# Recognizing a helical face of an HPt domain

A helical surface rich in charged and polar side chains is already well served by water. A binder must replace those interactions with its own, matching charges and hydrogen bonds while covering whatever nonpolar surface is exposed. Here an antibody Fv meets that problem on an HPt domain-containing protein from Endozoicomonas. Every structure and binding outcome described is a computational prediction rather than a measurement.

Target sequence: MLDLTNLQQITDGNRAMLNSLLSEFVRTTDSDLKDLANAVSSQQKDLITRLSHRIKGAASIVGASELAELTGELETKGKQAHPDDSSELLNKIIDCYNDVSKEIDLYK

Starting Fv: VH: EVQLVESGGGLVQPGGSLRLSCAASGFTIKDYSIHWVRQAPGKGLEWVAATSLSRGKTTYADSVKGRFTISADTSKNTAYLQMNSLRAEDTAVYYCARGHTSYPNVLEYWGQGTLVTVSS VL: DIQMTQSPSSLSASVGDRVTITCRASQSIGILLAWYQQKPGKAPKLLIYSFFILESGVPSRFSGSRSGTDFTLTISSLQPEDFATYYCQQADSGTTFGQGTKVEIK

Backbone model:
Amino acid sequence: MLDLTNLQQITDGNRAMLNSLLSEFVRTTDSDLKDLANAVSSQQKDLITRLSHRIKGAASIVGASELAELTGELETKGKQAHPDDSSELLNKIIDCYNDVSKEIDLYK
Amino acid sequence: EVQLVESGGGLVQPGGSLRLSCAASGFTIKDYSIHWVRQAPGKGLEWVAATSLSRGKTTYADSVKGRFTISADTSKNTAYLQMNSLRAEDTAVYYCARGHTSYPNVLEYWGQGTLVTVSS
Amino acid sequence: DIQMTQSPSSLSASVGDRVTITCRASQSIGILLAWYQQKPGKAPKLLIYSFFILESGVPSRFSGSRSGTDFTLTISSLQPEDFATYYCQQADSGTTFGQGTKVEIK
């Protein structure tokens, strides 16, 4: 579920600018998720924390609240000594991102 | 170790029938999607059919609808492809494949394939 | 009906070359794009799913990316064992394969 209220306010209803920000969100999040998947696979806790935080921030700005919540959970696990269920949480993040990505495709 | 072993391929006349088997080990077929994919000699991959017992869903490519039936026997951990009204264009190597845990249309494990030749 | 258009149909390359293969979906498939490798006489092998996630045991020289509905497989430094045919596959609405790209030794 994507709530575009914040972006519509920031862009003052300019549809082209809104679409450009959504495209930038997809481009940067694709890259950050690739790096996050590698970090989870390699159990690099600092990198998991930093990438999760970055994706959480971007998700919040575009109104992808579920994605922000899930990446917030992974950020918290990255700070723990034994993030044992990071792979399952990563899969949920990727599933959620797929839904967000498809919703953006429909909107643009 | 996940394994899929196809059997039942062979030479058959046009209009004939053949049943392929896909014996699974290392996982329970009830819990995964099972797919059939074929490849004509020198050609690319063509998806044929899939079944998911847990979701109660079975789907077919348009080219085989009404002629092929996918099924499964959980007691034998085996999936089947019943092929009727066979045509020359059905000549191919037939693979069975198991869907990924999280993405059921992603084909994670494949069998070795079984050759079906439809010729007079 | 989701069509997957793969290009090129074949290419010649030398060991050590960077190789890119592209695949275009006729409509949005989200992230649900997979890449397979097939060697002669063998079954296909999953390399990448969700366009960027490497299957276990796949070397890191393989990577995937996208721009909209255009997906790219990259082999950063081609090895002798990488000469094969590569297929893309949408996994969003059913299953549709691209036509394949044959990577041949130059």

Numbering is sequential along each chain. Binder residues are marked heavy or light, and unmarked residues belong to the target.

The site mixes acids (D30, D95, D105), lysines (K34, K102) and neutral polar groups (N91, N98, S101) with the more hydrophobic V26, L33, A37, I94 and Y97. Each mutant is made from and compared with the template, the best design so far, which at first is the starting Fv.

## Heavy Y103R, light F51A

Substituting Y to R at heavy position 103 and F to A at light position 51 makes binding more likely, by the model. The tyrosine's hydrogen bond to D95 becomes a salt bridge, and the arginine also lies against I94, plausibly suiting an acid beside a hydrophobic patch. Light A51 gives up contact with D30, which light F52 now reaches, and heavy S102 gains a hydrogen bond to N91. Both substitutions enter the template, their separate contributions unknown.

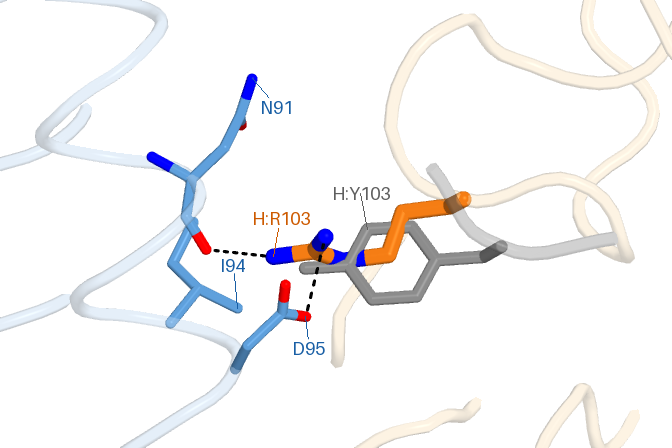
Heavy Y103R beside N91, I94 and D95, with the old side chain gray, the new one orange and target residues blue. Here and below, any dashes link polar atoms that lie close in one sampled model; the text goes by what most predictions agree on, which may be fewer bonds.

## Heavy R103P, light S28P and D92I

This mutant combines R to P at heavy position 103, S to P at light position 28 and D to I at light position 92. The model finds it far less likely to bind. Salt bridges from heavy R103 to D95 and light D92 to K102 disappear, as do hydrogen bonds from light S28 to D105 and heavy S102 to N91. The nonpolar replacements cannot supply such pairings.

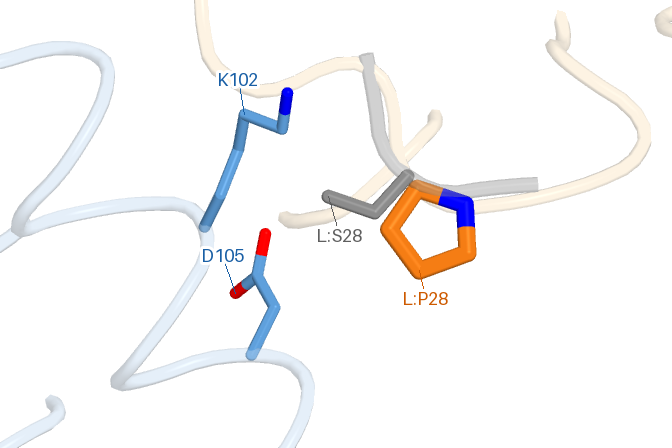
Light S28P with target K102 and D105.

## Heavy R103Q, light F52N

With R to Q at heavy position 103 and F to N at light position 52, binding is predicted to be much less likely. Neither amide finds a steady partner, whereas the arginine holds D95 and the phenylalanine covers D30, L33 and K34. The Fv shifts, and light R66 loses its hydrogen bond to Y97.

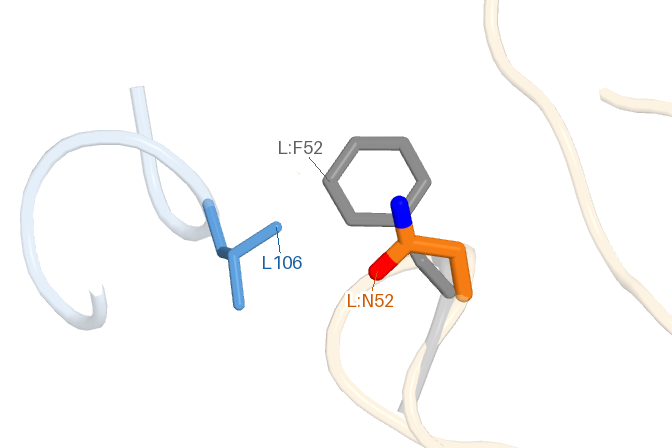
Light F52N near target L106, with the template superimposed on the mutant's pose.

## Heavy S102D, light F52V

Changing S to D at heavy position 102 and F to V at light position 52 leaves the modelled likelihood of binding about the same. The aspartate touches N91 without the serine's hydrogen bond. Valine keeps D30 and K34 but misses L33, while heavy R103 and light I53 lose contact with I94. These losses appear tolerable, but the template is retained.

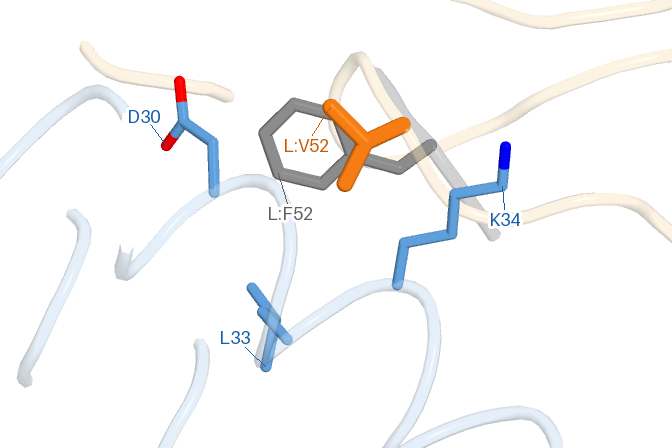
Light F52V with target D30, L33 and K34.

## Heavy R103S, light I31N

The mutant bearing R to S at heavy position 103 and I to N at light position 31 is far less likely to bind, by the model. Serine loses both I94 and D95. Light I31 rests on Y97 and N98, with a backbone hydrogen bond to the latter, but the asparagine bonds to D30 instead. The Fv moves, and a new salt bridge from light R66 to D105 apparently fails to compensate.

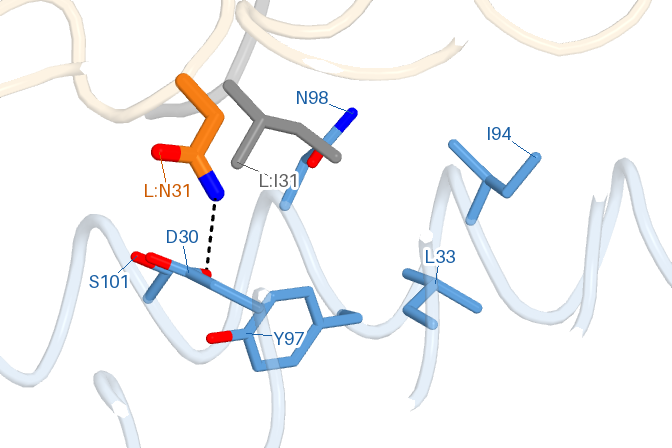
Light I31N among target D30, Y97, N98 and S101.

## Heavy S102R and R103F

Pairing S to R at heavy position 102 with R to F at heavy position 103 gives a mutant predicted to be about as likely to bind as the template, which stays. Phenylalanine lies against N91, I94 and D95 but cannot form a salt bridge. The new arginine trades the serine's hydrogen bond to N91 for salt bridges with E88 and D95, suggesting that a neighboring position can supply the charge.

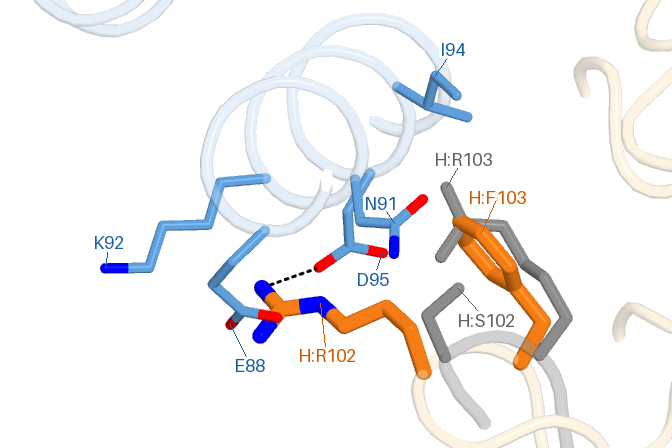
Heavy S102R and R103F with target E88, N91, K92, I94 and D95.

## Light G30V and L32F

Binding becomes much less likely, by the model, after G to V at light position 30 and L to F at light position 32. In the template, the glycine skims N98, S101 and K102, and the leucine rests on N98. Added bulk may crowd this close approach, but the mutant cannot be placed reliably, so its contacts are unknown.

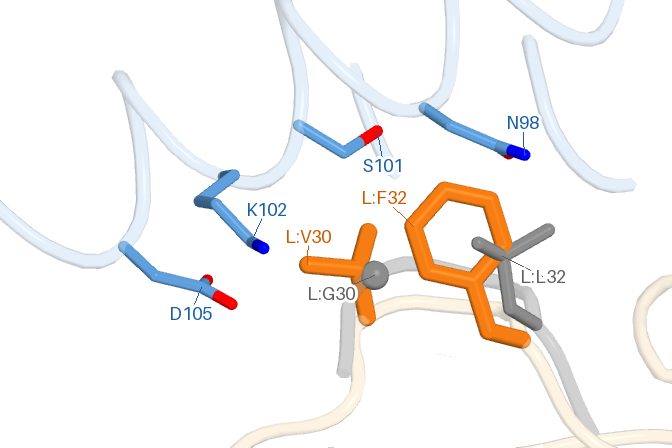
Light G30V and L32F with target N98, S101, K102 and D105.

## Heavy R103Q, light G30F

Here R to Q at heavy position 103 accompanies G to F at light position 30, and the computed likelihood of binding falls sharply. No dependable arrangement of the complex emerges. Losing the charge facing D95 could be responsible, as could placing a ring where glycine lies close to the helix.

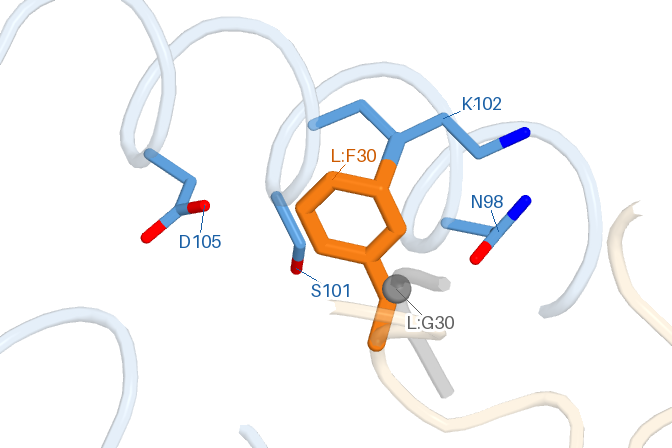
Light G30F with target N98, S101, K102 and D105.

## Light S50T and F52I

The model rates S to T at light position 50 with F to I at light position 52 as far less likely to bind. The Fv changes position, threonine grazes D30 where serine grazes I94, and isoleucine keeps none of the ring's contacts. Since valine is tolerated at light 52 in another mutant, loss of the ring alone is an incomplete explanation.

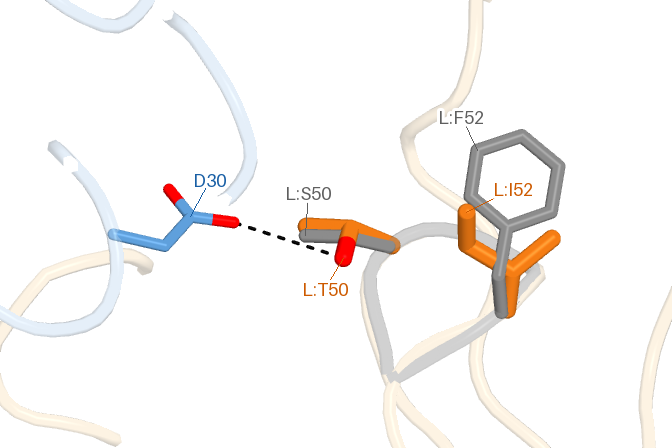
Light F52I and S50T near target D30, with the template overlaid on the mutant's pose.

## Heavy R103H, light G30R

Substituting R to H at heavy position 103 and G to R at light position 30 makes predicted binding much less likely. Histidine only brushes I94 and D95. Light R30 reaches beyond the glycine to lie along N98 and K102 and pair with D99, but the light D92 bridge to K102 and the light R66 bond to Y97 vanish. One new salt bridge seems a poor exchange for these losses.

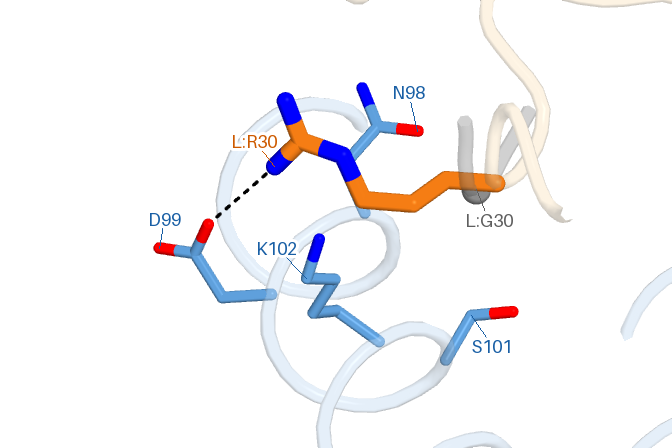
Light G30R with target N98, D99, S101 and K102.

## Heavy I34M, light A91Y and T95A

This mutant carries I to M at heavy position 34, A to Y at light position 91 and T to A at light position 95. It is more likely to bind, by the model. None of these positions touches the target steadily before or after, so contacts do not explain the gain, although better support for the loops is conceivable. All three substitutions join the template.

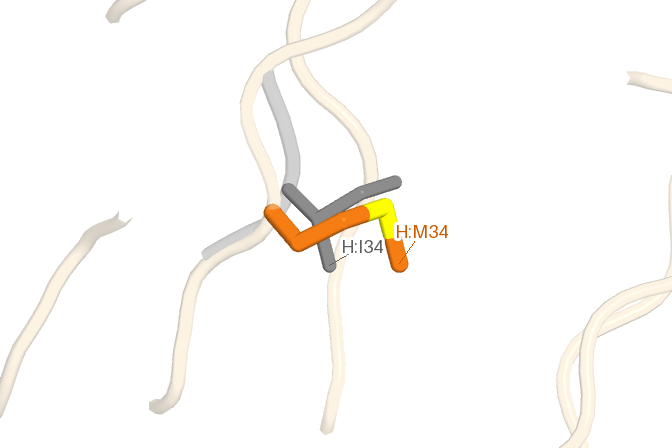
Heavy I34M, with no target residue near enough to be drawn.

## Heavy R103Y, light I53T

With R to Y at heavy position 103 and I to T at light position 53, the model considers binding less likely. Tyrosine touches N91 and offers D95 a hydrogen bond in place of a salt bridge. The smaller, more polar threonine scarcely reaches A37 and I94, which isoleucine covers, and light F52 loses L33. Both charge pairing and nonpolar packing probably suffer.

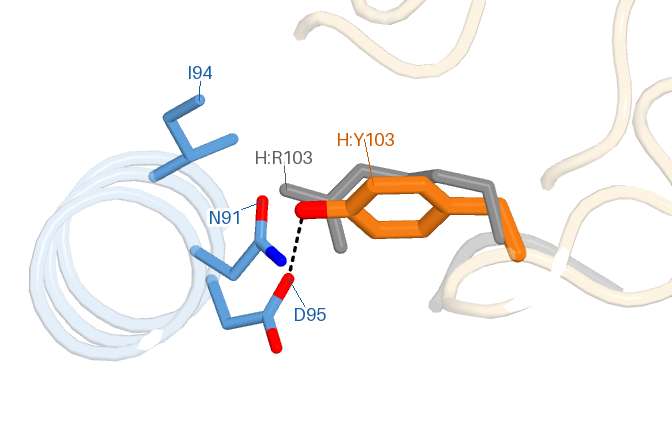
Heavy R103Y with target N91, I94 and D95.

## Heavy S102Y, light I29F and F52Q

Combining S to Y at heavy position 102, I to F at light position 29 and F to Q at light position 52 leaves the Fv far less likely to bind in the prediction. Their respective contacts disappear: N91, a glancing approach to N98 and K102, and the patch around L33. The Fv settles differently, and even the unchanged heavy R103 loses I94 and D95.

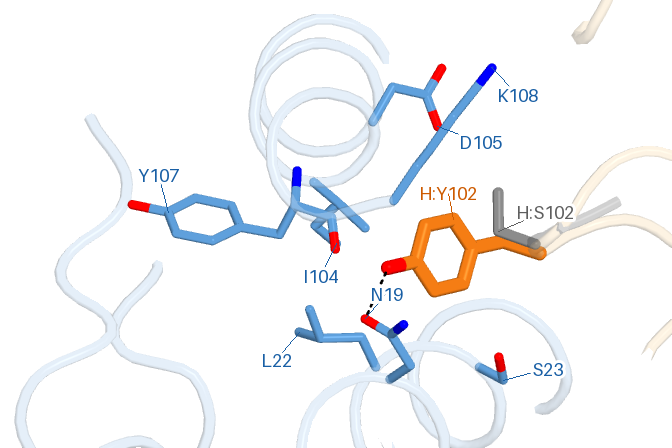
Heavy S102Y with target N19, L22, S23 and Y107, the template overlaid on the mutant's pose.

## Heavy R103G, light S50K

A mutant with R to G at heavy position 103 and S to K at light position 50 is much less likely to bind, by the model. Glycine makes no lasting contact, while lysine, unlike the serine, lies against I94 and pairs with D95. Light I31 also loses Y97. The lysine inherits the arginine's partners without rescuing the design, suggesting that geometry or loop flexibility matters alongside charge.

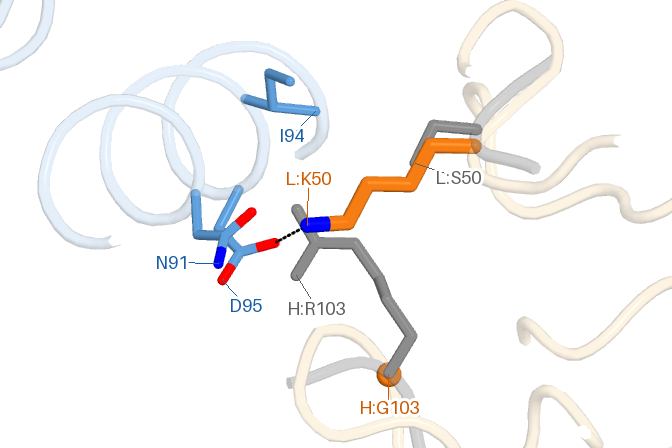
Light S50K and heavy R103G with target N91, I94 and D95.

## Light I31R, L32I and I53L

In the light chain, I to R at position 31, L to I at position 32 and I to L at position 53 make modelled binding far less likely. Light R31 still touches Y97 and N98 and adds polar bonds to D30, Y97 and S101. However, light I32 loses N98, light L53 exchanges A37 for K34, and light G64 loses its backbone hydrogen bond to K34. The new bonds may not repay the disturbed packing and the cost of stripping water from arginine.

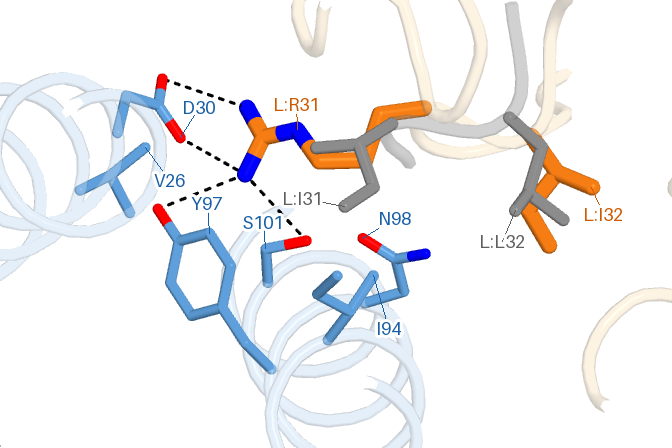
Light I31R and L32I with target D30, Y97, N98 and S101.

## Light S28H, I31V and F52T

The light chain substitutions S to H at position 28, I to V at position 31 and F to T at position 52 yield a mutant predicted to be much less likely to bind. The original residues engage D105, the Y97 and N98 pair, and the L33 patch, respectively. Altering them together may remove too much support, but the mutant's placement is too uncertain to tell.

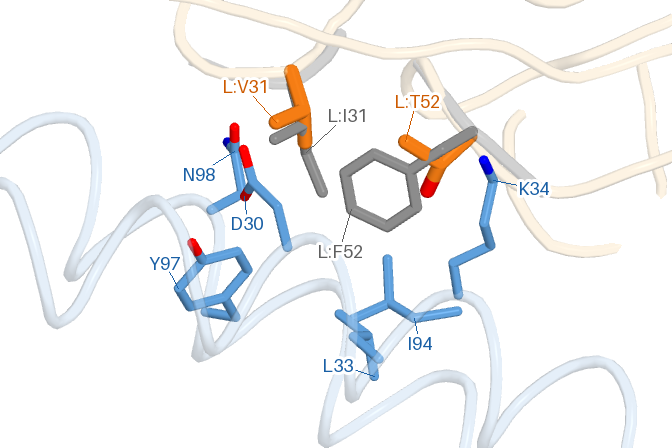
Light I31V and F52T with target D30, L33, K34, Y97 and N98, the mutant overlaid on the template's pose.

## What the site asks of a binder

The best design carries heavy I34M and Y103R with light F51A, A91Y and T95A. By the model, it is far more likely to bind than the starting Fv, and its interface is predicted with confidence.

Final Fv: VH: EVQLVESGGGLVQPGGSLRLSCAASGFTIKDYSMHWVRQAPGKGLEWVAATSLSRGKTTYADSVKGRFTISADTSKNTAYLQMNSLRAEDTAVYYCARGHTSRPNVLEYWGQGTLVTVSS VL: DIQMTQSPSSLSASVGDRVTITCRASQSIGILLAWYQQKPGKAPKLLIYSAFILESGVPSRFSGSRSGTDFTLTISSLQPEDFATYYCQQYDSGATFGQGTKVEIK

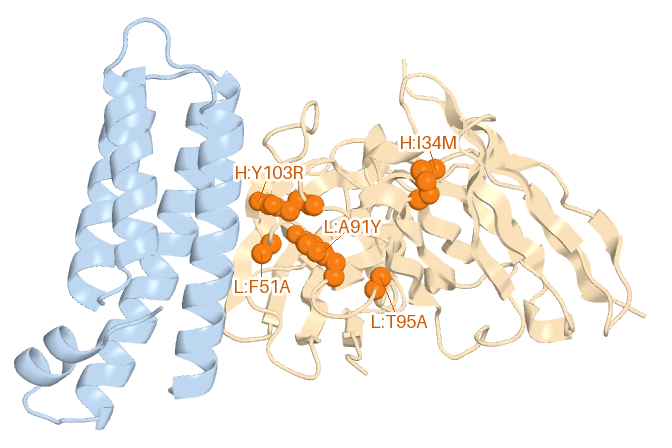
The final complex, with the target pale blue, the binder pale orange and side chains that differ from the start as orange spheres.

The predictions favor nonpolar packing flanked by matched charges. Hydrophobic side chains supply the packing: light I31 on Y97 and N98, light L32 on N98, light F52 across D30, L33 and K34, and light I53 on A37 and I94. Heavy R103 pairs with D95, light D92 with K102, and the framework residue light R66 with D30, though this last position is never varied. Light S28 offers D105 a small hydrogen-bonding partner.

Some alternatives are tolerated without predicted gain: arginine at heavy 102 beside phenylalanine at heavy 103, or valine at light 52 together with aspartate at heavy 102. The predictions disfavor mutants that leave the heavy loop without an arginine for D95, enlarge light G30, or put polar side chains at light 31, 52 or 53. Because every mutant combines substitutions, these preferences are inferred from patterns. Overall, they favor preserving the established packing and charge pairs over adding polar bonds at their expense.